A lysine stands out on one helix of carbon monoxide dehydrogenase from Chloroflexota, a positive charge beside a broad hydrophobic surface. That surface is the site for an 83-residue minibinder, which lays its first helix along it. All structures and binding outcomes here are computed, and none is measured.

The target sequence is: MDLKDTFTVEAPSEQVWALFWDFPKLAACLPGCESIERIDDSNFKAQVAQKVGPFKIALDLKLTLDEVQENKSVAFSGGGSDKRGNNLKIGRAALELNPVSANETSVSYDMDFTLFGKLGTLGNSIVKRKVEEMRGEFTRRIKEAVAAG

The starting binder is: GSVGPGAGVILFILALLRQILRDAAALAFALQVDEDDDSDDRDKEMAREHIRLMRNPNSTEEERKRQMRDLLEYMERRRRENQ

A model of the two together, with the target as the first chain:
Amino acid sequence: MDLKDTFTVEAPSEQVWALFWDFPKLAACLPGCESIERIDDSNFKAQVAQKVGPFKIALDLKLTLDEVQENKSVAFSGGGSDKRGNNLKIGRAALELNPVSANETSVSYDMDFTLFGKLGTLGNSIVKRKVEEMRGEFTRRIKEAVAAG
Amino acid sequence: GSVGPGAGVILFILALLRQILRDAAALAFALQVDEDDDSDDRDKEMAREHIRLMRNPNSTEEERKRQMRDLLEYMERRRRENQ
Repeated sequence: MDLKDTFTVEAPSEQVWALFWDFPKLAACLPGCESIERIDDSNFKAQVAQKVGPFKIALDLKLTLDEVQENKSVAFSGGGSDKRGNNLKIGRAALELNPVSANETSVSYDMDFTLFGKLGTLGNSIVKRKVEEMRGEFTRRIKEAVAAG
Repeated sequence: GSVGPGAGVILFILALLRQILRDAAALAFALQVDEDDDSDDRDKEMAREHIRLMRNPNSTEEERKRQMRDLLEYMERRRRENQ
């Protein structure tokens, strides 16, 4: 399924980029992430976990940076699974910064992913609705993190 | 740091995915309960309410958040009753 969104931050693009480089600061402002570990220049391991009652997800992900343009964009791909038959593929995920003015930056992201097995029941429209709902909260947290620096 | 360049973008995207996965897991669980002939009638009723609300295009964000919280609290209470 394909998912994209855009939001605006009142800051120069260099300052917004610096936030995405500042992992401790960004991690403090986003909803709980399990772990991200760099393996080498282009490759990462990550763990994404969720528990809903007796239903557990504990995906072990391998991710590859496909493109990094300083102060502008990052693209990556990958996927992984857990021992419970949950599987995720990320065909491409990207984030791009575009200056709108000297103190205003557009943040765009685009994600093509596939959920396999029981997780594939959600449907595209419900996913899009969820992203729209999270946009306000993510935008607010990013703005706060940029201002704090 | 240990994470290096691009890690922040990965973190941002995975944070979005984590929230999507939470909703996917809840819906998948509710569908499994509704389809399971051995599930208790109360469990099926809660599962059907969750499915109905999540699939309703007119439901509000606050209604869905409350339903998610109620589902999790219900399941925890049921675990304690069945210990």

Each candidate applies a few swaps to the best design so far and is judged against it. Swapped residues always belong to the binder, and the partners they touch belong to the target.

The first candidate carries Gln19Glu and Leu21Ala in helix 1, where Gln19 rests on target Met134 and Leu21 on Ile57 and Leu115. The modelled interface improves, and both swaps are kept. Glu19 holds Met134 and adds a salt bridge to the target's lysine, Lys130, while Ala21 fits against Gln50 and Ile57. Charge pairing, reduced crowding or both could be responsible.

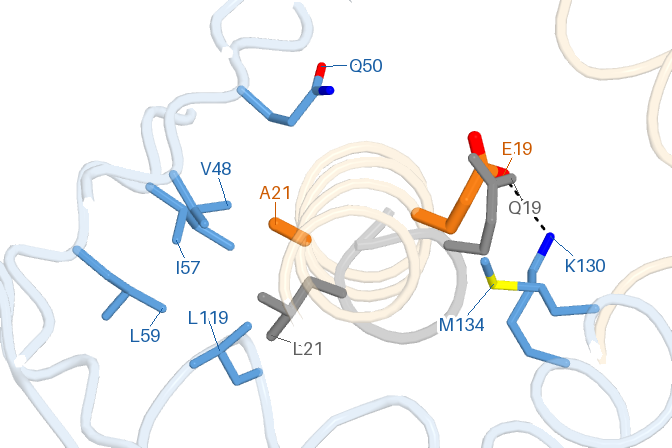
Leu21Ala and Gln19Glu near target Gln50, Ile57, Lys130 and Met134, with old side chains gray, new ones orange and target residues blue. Only one of the repeated predictions is pictured each time, with dashes for its possible hydrogen bonds; the discussion ignores those that don't recur across predictions.

Next come Arg18Met, Ala24Val and Glu61Leu. Arg18 hydrogen-bonds to the backbone of target Pro31, Ala24 sits against Leu119 and Leu122, and Glu61, in helix 3, lies near the like-charged Glu133. The modelled interface deteriorates sharply. The binder shifts, and Val24 trades Leu122 for Val127. Met18 touches Val48 and Gln50 but loses the hydrogen bond, a possible cost, and removing the repulsion at position 61 does not rescue the combination.

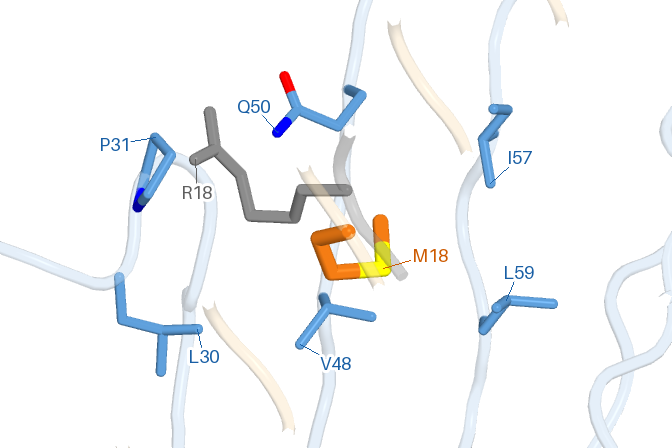
Arg18Met beside target Pro31, Val48 and Gln50.

Ile13Phe and Glu61Asn alter a residue that only grazes target Ile90 and Ala93, and the acid beside Glu133. Here the modelled interface deteriorates. Phe13 reaches Phe76, Ala93 and Met111, but binder Arg18 loses its hold on Pro31 and Val48. The ring may win local contacts by unsettling the helix farther along.

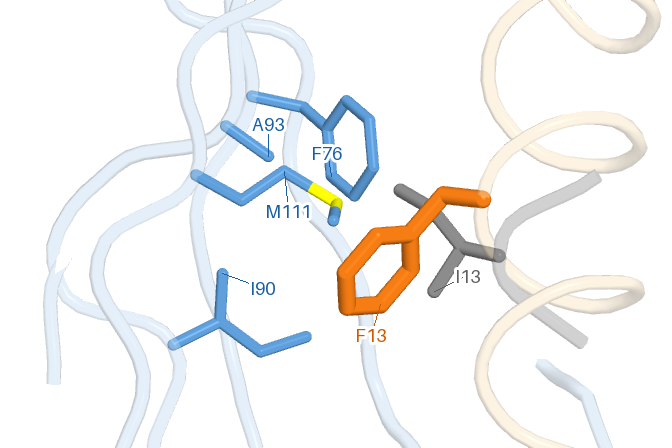
Ile13Phe among target Phe76, Ile90, Ala93 and Met111.

Gly8Val, Asp23Tyr and Ala25Ser arrive together. Gly8 brushes target Phe20, Asp23 touches Leu122 and pairs with Lys130, and Ala25 rests on Val52. The result is a large deterioration of the modelled interface. Val8 finds Phe20, Leu26 and Phe138, but Tyr23 cannot form the salt bridge, and Ser25 puts a hydroxyl against hydrophobic Val52. Either could outweigh the added packing.

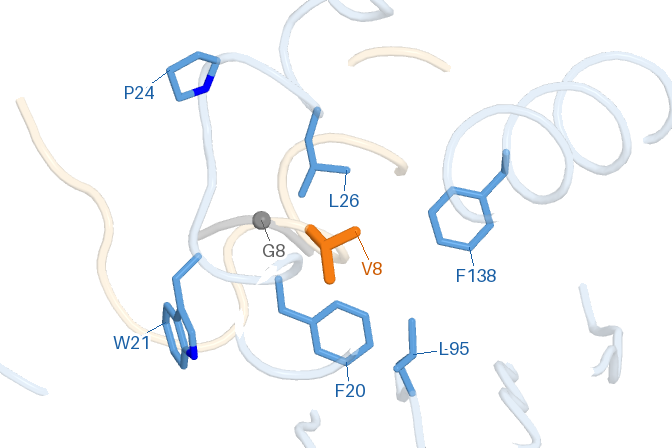
Gly8Val near target Phe20, Leu26 and Phe138.

Consider Ala15Glu, Arg22Ile and Leu27Phe. Ala15 lightly touches target Leu30 and Met134, Arg22 lies on Gln50, and Leu27 on Leu122. The modelled interface deteriorates, although Glu15 gains a salt bridge to Arg141, Ile22 adds Val52 and Phe27 adds Thr121. One possible cost is stripping water from a carboxylate placed against Leu30 and Met134.

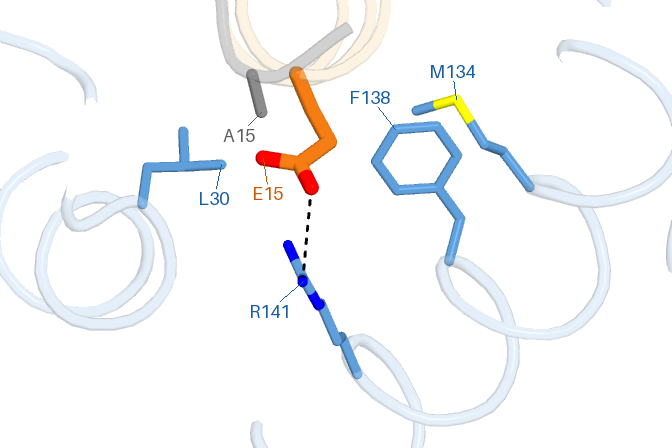
Ala15Glu with target Leu30, Met134 and Arg141.

Another candidate combines Val9Ile, Arg18Trp and Ala24Arg. Val9 contacts target Val74 and Phe76, Arg18 bonds to Pro31, and Ala24 meets Leu119 and Leu122. The modelled interface deteriorates severely, and the binder can no longer be placed with confidence. There are no reliable contacts to read, so crowding by tryptophan or arginine remains a guess.

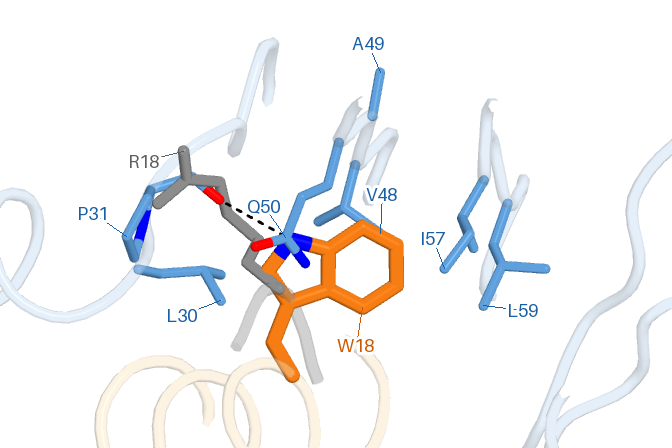
Arg18Trp near target Pro31, Val48 and Gln50.

Val9Pro, Ala25Ser and Arg55Gln change the valine on target Val74 and Phe76, the alanine on Val52, and a helix 2 arginine that skims Ile126. Again the modelled interface deteriorates greatly. Pro9 and Ser25 keep the old partners, but binder Arg18 loses its bond to Pro31. Proline, lacking a backbone amide hydrogen, may distort the helix, and serine may suit its nonpolar neighbour poorly.

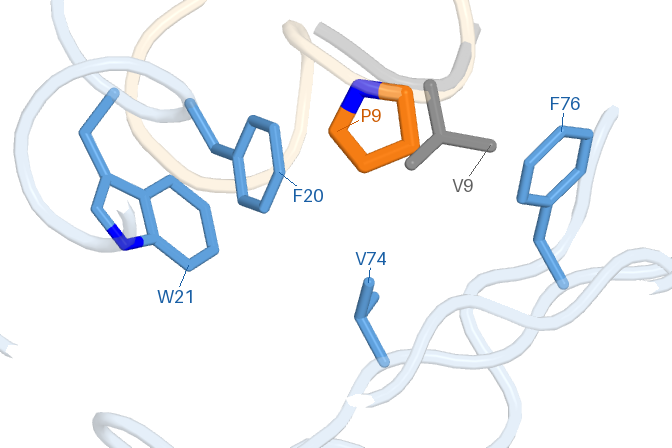
Val9Pro beside target Phe20, Val74 and Phe76.

With Leu14Ile, Ala15Leu and Ala21Val, all three positions stay hydrophobic. Leu14 lies on target Ile36 and Ala46, Ala15 grazes Leu30 and Met134, and Ala21 meets Gln50 and Ile57. The modelled interface is essentially unchanged, and the swaps are dropped. Ile14 adds Leu63, Leu15 settles on Leu30, and Val21 adds Val48 and Leu119. Extra contacts need not bring a predicted gain.

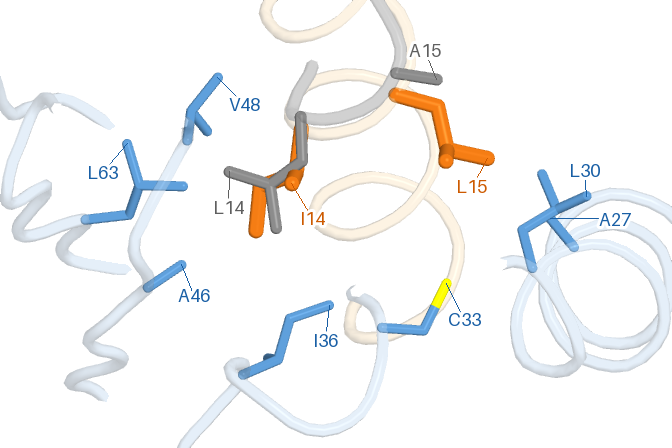
Leu14Ile and Ala15Leu among target Leu30, Ile36, Ala46 and Leu63.

Now take Glu19His, Ala21Met and Ala24Ser. Glu19 pairs with target Lys130, Ala21 touches Gln50 and Ile57, and Ala24 touches Leu119 and Leu122. This time the modelled interface deteriorates. Met21 spreads as far as Leu59 and Leu119, and Ser24 bonds to the Leu119 backbone, but His19 gives up the salt bridge. That loss, or crowding at the former alanines, plausibly cancels the gains.

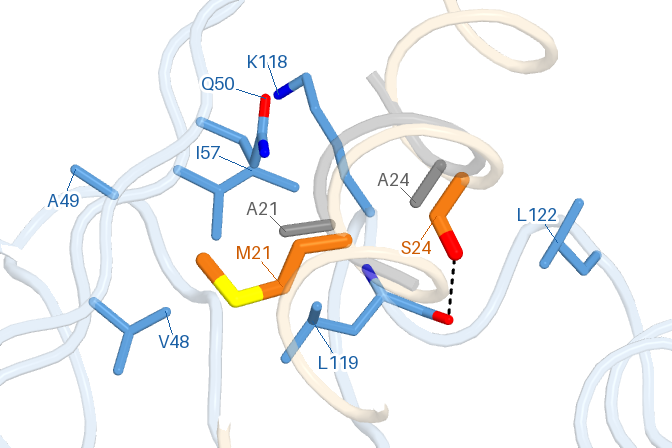
Ala21Met and Ala24Ser near target Gln50, Ile57, Leu119 and Leu122.

Arg18Ile, Ala24Val and Phe29Met replace the arginine bonded to target Pro31, the alanine on Leu119 and Leu122, and a ring covering Val52, Pro54 and Phe55. A steep deterioration of the modelled interface follows. Val24 and Met29 retain those partners, but Ile18 has no side-chain donor for Pro31, and the binder shifts. The earlier pairing of a nonpolar residue 18 with Val24 also moves the binder, which casts suspicion on both without separating them.

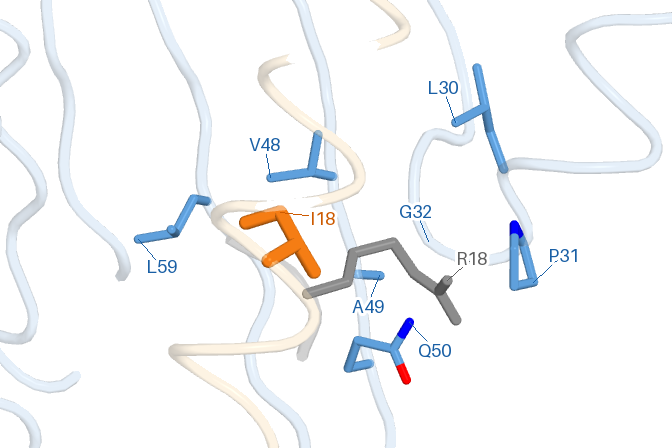
Arg18Ile beside target Pro31, Val48 and Gln50.

In the candidate with Ala7Glu, Leu11Asn and Ala24Glu, the old residues are all nonpolar: Ala7 skims target Trp21, Leu11 rests on Ile36, and Ala24 on Leu119 and Leu122. The modelled interface deteriorates. Glu7 pairs with Arg38 and Glu24 bonds to the backbone from Gly120 to Leu122, yet Asn11 exchanges Ile36 for Cys33 and binder Arg18 loses its Pro31 bond. The new polar links may not repay the lost hydrophobic burial.

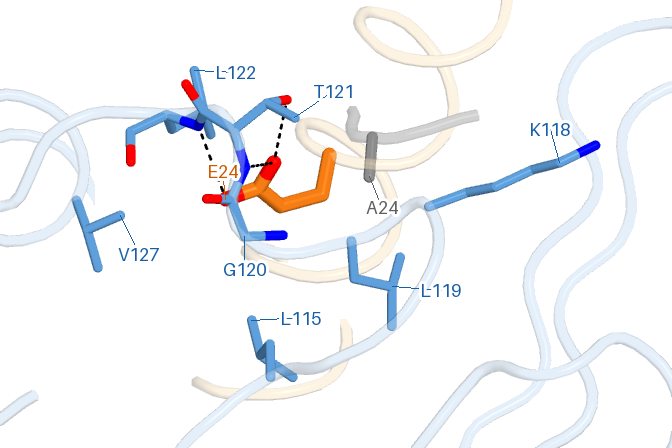
Ala24Glu alongside target Leu119, Gly120, Thr121 and Leu122.

Val3Leu, Arg18Asn and Ile20Leu follow. Val3, in the opening loop, bonds through its backbone to target Arg38, Arg18 engages Pro31 and Val48, and Ile20 only grazes Leu115, Leu119, Leu122 and Val127. The modelled interface improves, and all three are carried forward. Leu3 adds Ile36, Asn18 keeps the Pro31 bond and makes another to Gln50, and Leu20 settles against Leu122, Val127 and Lys130. Each seems to add a contact while preserving the position's role, though their shares are unknown.

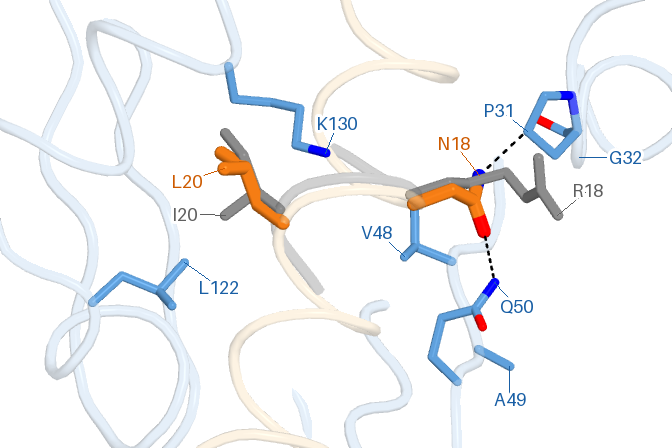
Arg18Asn and Ile20Leu with target Pro31, Gln50, Leu122 and Lys130.

Arg22Lys and Met54Leu alter the arginine lying on target Gln50 near Lys130, and a helix 2 methionine that touches Ile126 and bonds through its backbone to Arg129. The modelled interface stays about level, and neither swap is retained. Lys22 still meets Gln50 and Leu54 keeps both contacts, probably because the chemistry changes so little.

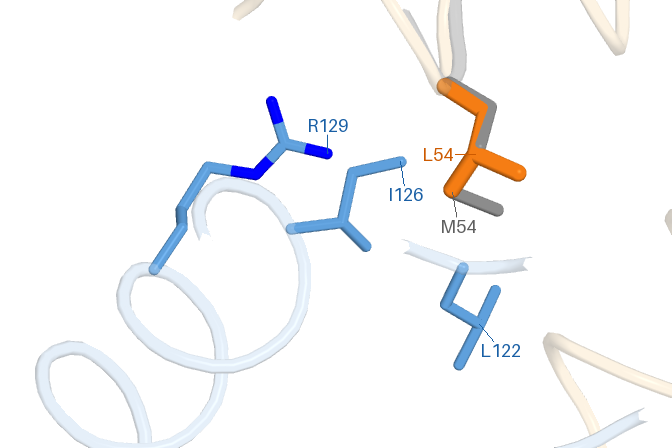
Met54Leu near target Leu122, Ile126 and Arg129.

The next candidate has Pro5Ala, Arg22Tyr and Glu61Asn. Pro5 lies against target Trp21 and Leu65, Arg22 touches Gln50 close to positive Lys130, and Glu61 sits by negative Glu133. With these swaps the modelled interface improves, making this the best design so far. Ala5 makes only glancing contacts, Tyr22 covers Gln50 and Val52, and Asn61 hydrogen-bonds to Lys130. Relief of like-charge repulsion is a reasonable explanation, although the earlier pairing with Ile13Phe shows that Glu61Asn does not guarantee a gain.

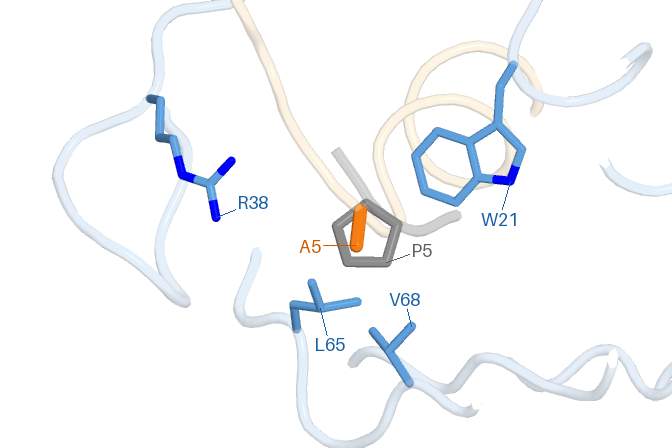
Pro5Ala near target Trp21, Arg38, Leu65 and Val68.

Ala25Val and Ala26Met enlarge neighbouring residues that both touch target Val52, with Ala25 also on Phe55. The modelled interface deteriorates markedly. Val25 leaves Val52 for Ile57, Met26 adds Phe55, and binder Ala21 loses Gln50. The helix probably runs too close to the target here to accept the added bulk.

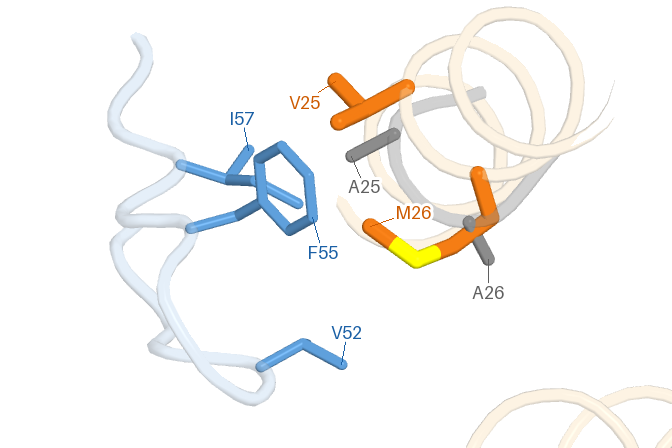
Ala25Val and Ala26Met against target Val52, Phe55 and Ile57.

Leu16Gln, Ala21Leu and Gln32Phe are tried together. Leu16 contacts target Lys130, Val131 and Met134, Ala21 meets Gln50 and Ile57, and Gln32 rests on Phe55. The modelled interface suffers a large deterioration. Gln16 abandons those partners for Phe138, Leu21 extends to Val48, Leu59 and Leu119, and Phe32 stays on Phe55. A polar amide in a hydrophobic seat and renewed bulk at position 21 are both plausible causes.

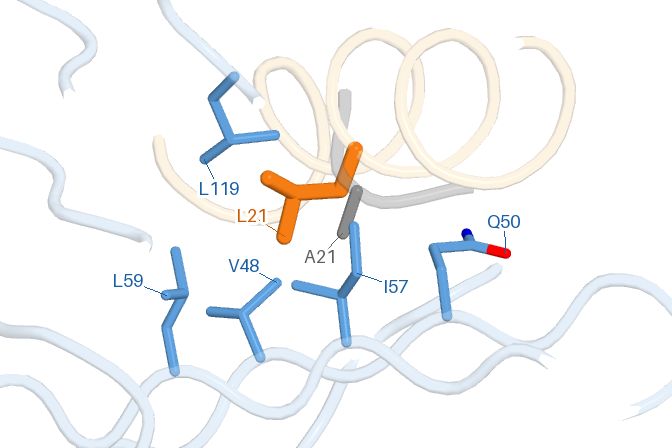
Ala21Leu among target Val48, Gln50, Leu59 and Leu119.

Then come Ala7Leu, Leu20Pro and Asp23Trp. Ala7 touches target Trp21, Leu20 lies on Leu122, Val127 and Lys130, and Asp23 pairs with that lysine. The modelled interface deteriorates drastically, leaving no dependable placement of the binder. Contacts cannot supply a reason, but a mid-helix proline is likely to kink the backbone, and tryptophan cannot replace a salt bridge.

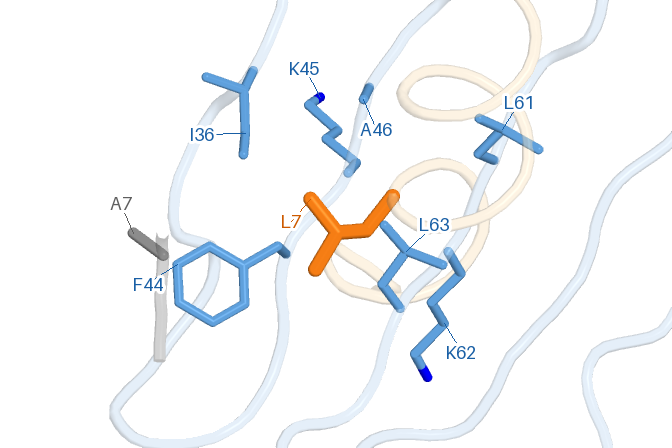
Ala7Leu, laid onto the earlier design's pose, near target Ile36, Phe44 and Leu63.

Ile13Phe, Leu20Ile and Phe29Tyr change the isoleucine now on target Phe76, the leucine on Leu122, Val127 and Lys130, and the ring spanning Val52 to Phe55. The modelled interface deteriorates. Phe13 gains partners including Tyr109 and Met111, and Tyr29 keeps the old ones, but Ile20 retains only Val127. Leucine's shape may fit position 20 better, though the ring at 13 could contribute.

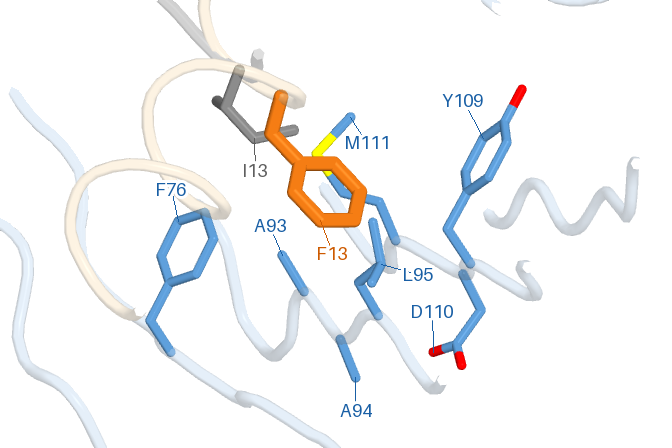
Ile13Phe with target Phe76, Ala93, Tyr109 and Met111.

Ala5Pro and Asn56Asp accompany Ile13Phe in another candidate. Ala5 brushes target Trp21 and its surroundings, Ile13 touches Phe76, and the loop residue Asn56 bonds through its backbone to Arg129. The modelled interface hardly changes, so the swaps are left behind. Pro5 remains a light contact, Asp56 keeps the bond, and Phe13 adds Leu88 and Ile90. The ring appears tolerable in this setting, without evident benefit.

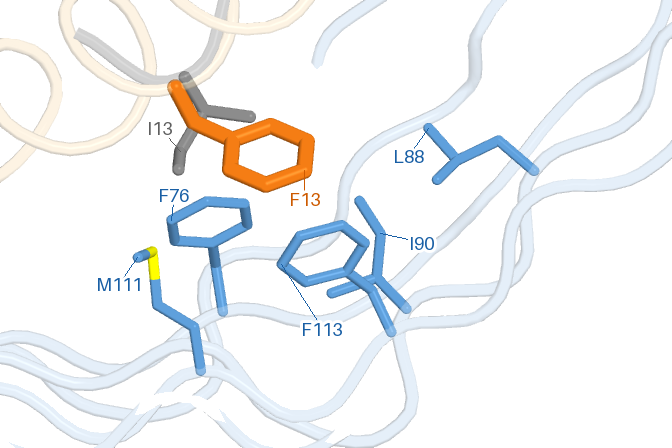
Ile13Phe beside target Phe76, Leu88 and Ile90.

The best design overall carries Val3Leu, Pro5Ala, Arg18Asn, Gln19Glu, Ile20Leu, Leu21Ala, Arg22Tyr and Glu61Asn. Its modelled interface is greatly improved over the start and is predicted with confidence.

Its sequence is: GSLGAGAGVILFILALLNELAYDAAALAFALQVDEDDDSDDRDKEMAREHIRLMRNPNSTNEERKRQMRDLLEYMERRRRENQ

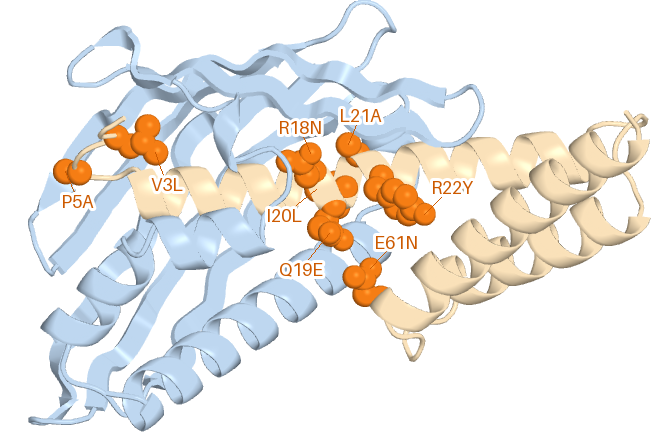
The whole final complex, with the target pale blue, the binder pale orange and side chains that differ from the start as orange spheres.

Against this target, the predictions favor a long hydrophobic helix with a few well-placed polar groups. Binder Val9, Ile10, Leu11, Ile13 and Leu14 cover the region around target Ile36, Phe44 and Phe76. Binder Phe12, Leu16 and Leu20 line the stretch from target Leu122 to Phe138, while binder Leu17, Tyr22 and Phe29 cover target Val48 to Phe55.

Among the polar positions, they favor acids at binder 19 and 23 to pair with target Lys130, and a hydrogen-bond donor at 18, where asparagine reaches both target Pro31 and Gln50. Neutral residues at 22 and 61 avoid nearby like charges, and the binder backbone at 54 and 56 holds target Arg129.

Where the helix lies close, at binder 21 and 24 to 26, the predictions favor alanine, though valine seems tolerated at 21. They disfavor combinations that enlarge these residues further, put proline in helix 1, make 11 or 16 polar, make 18 hydrophobic, or remove either acid facing target Lys130. Because every candidate changes several residues, these preferences are inferred from patterns, and the firmest are those that recur, such as keeping alanine at 24 and 25.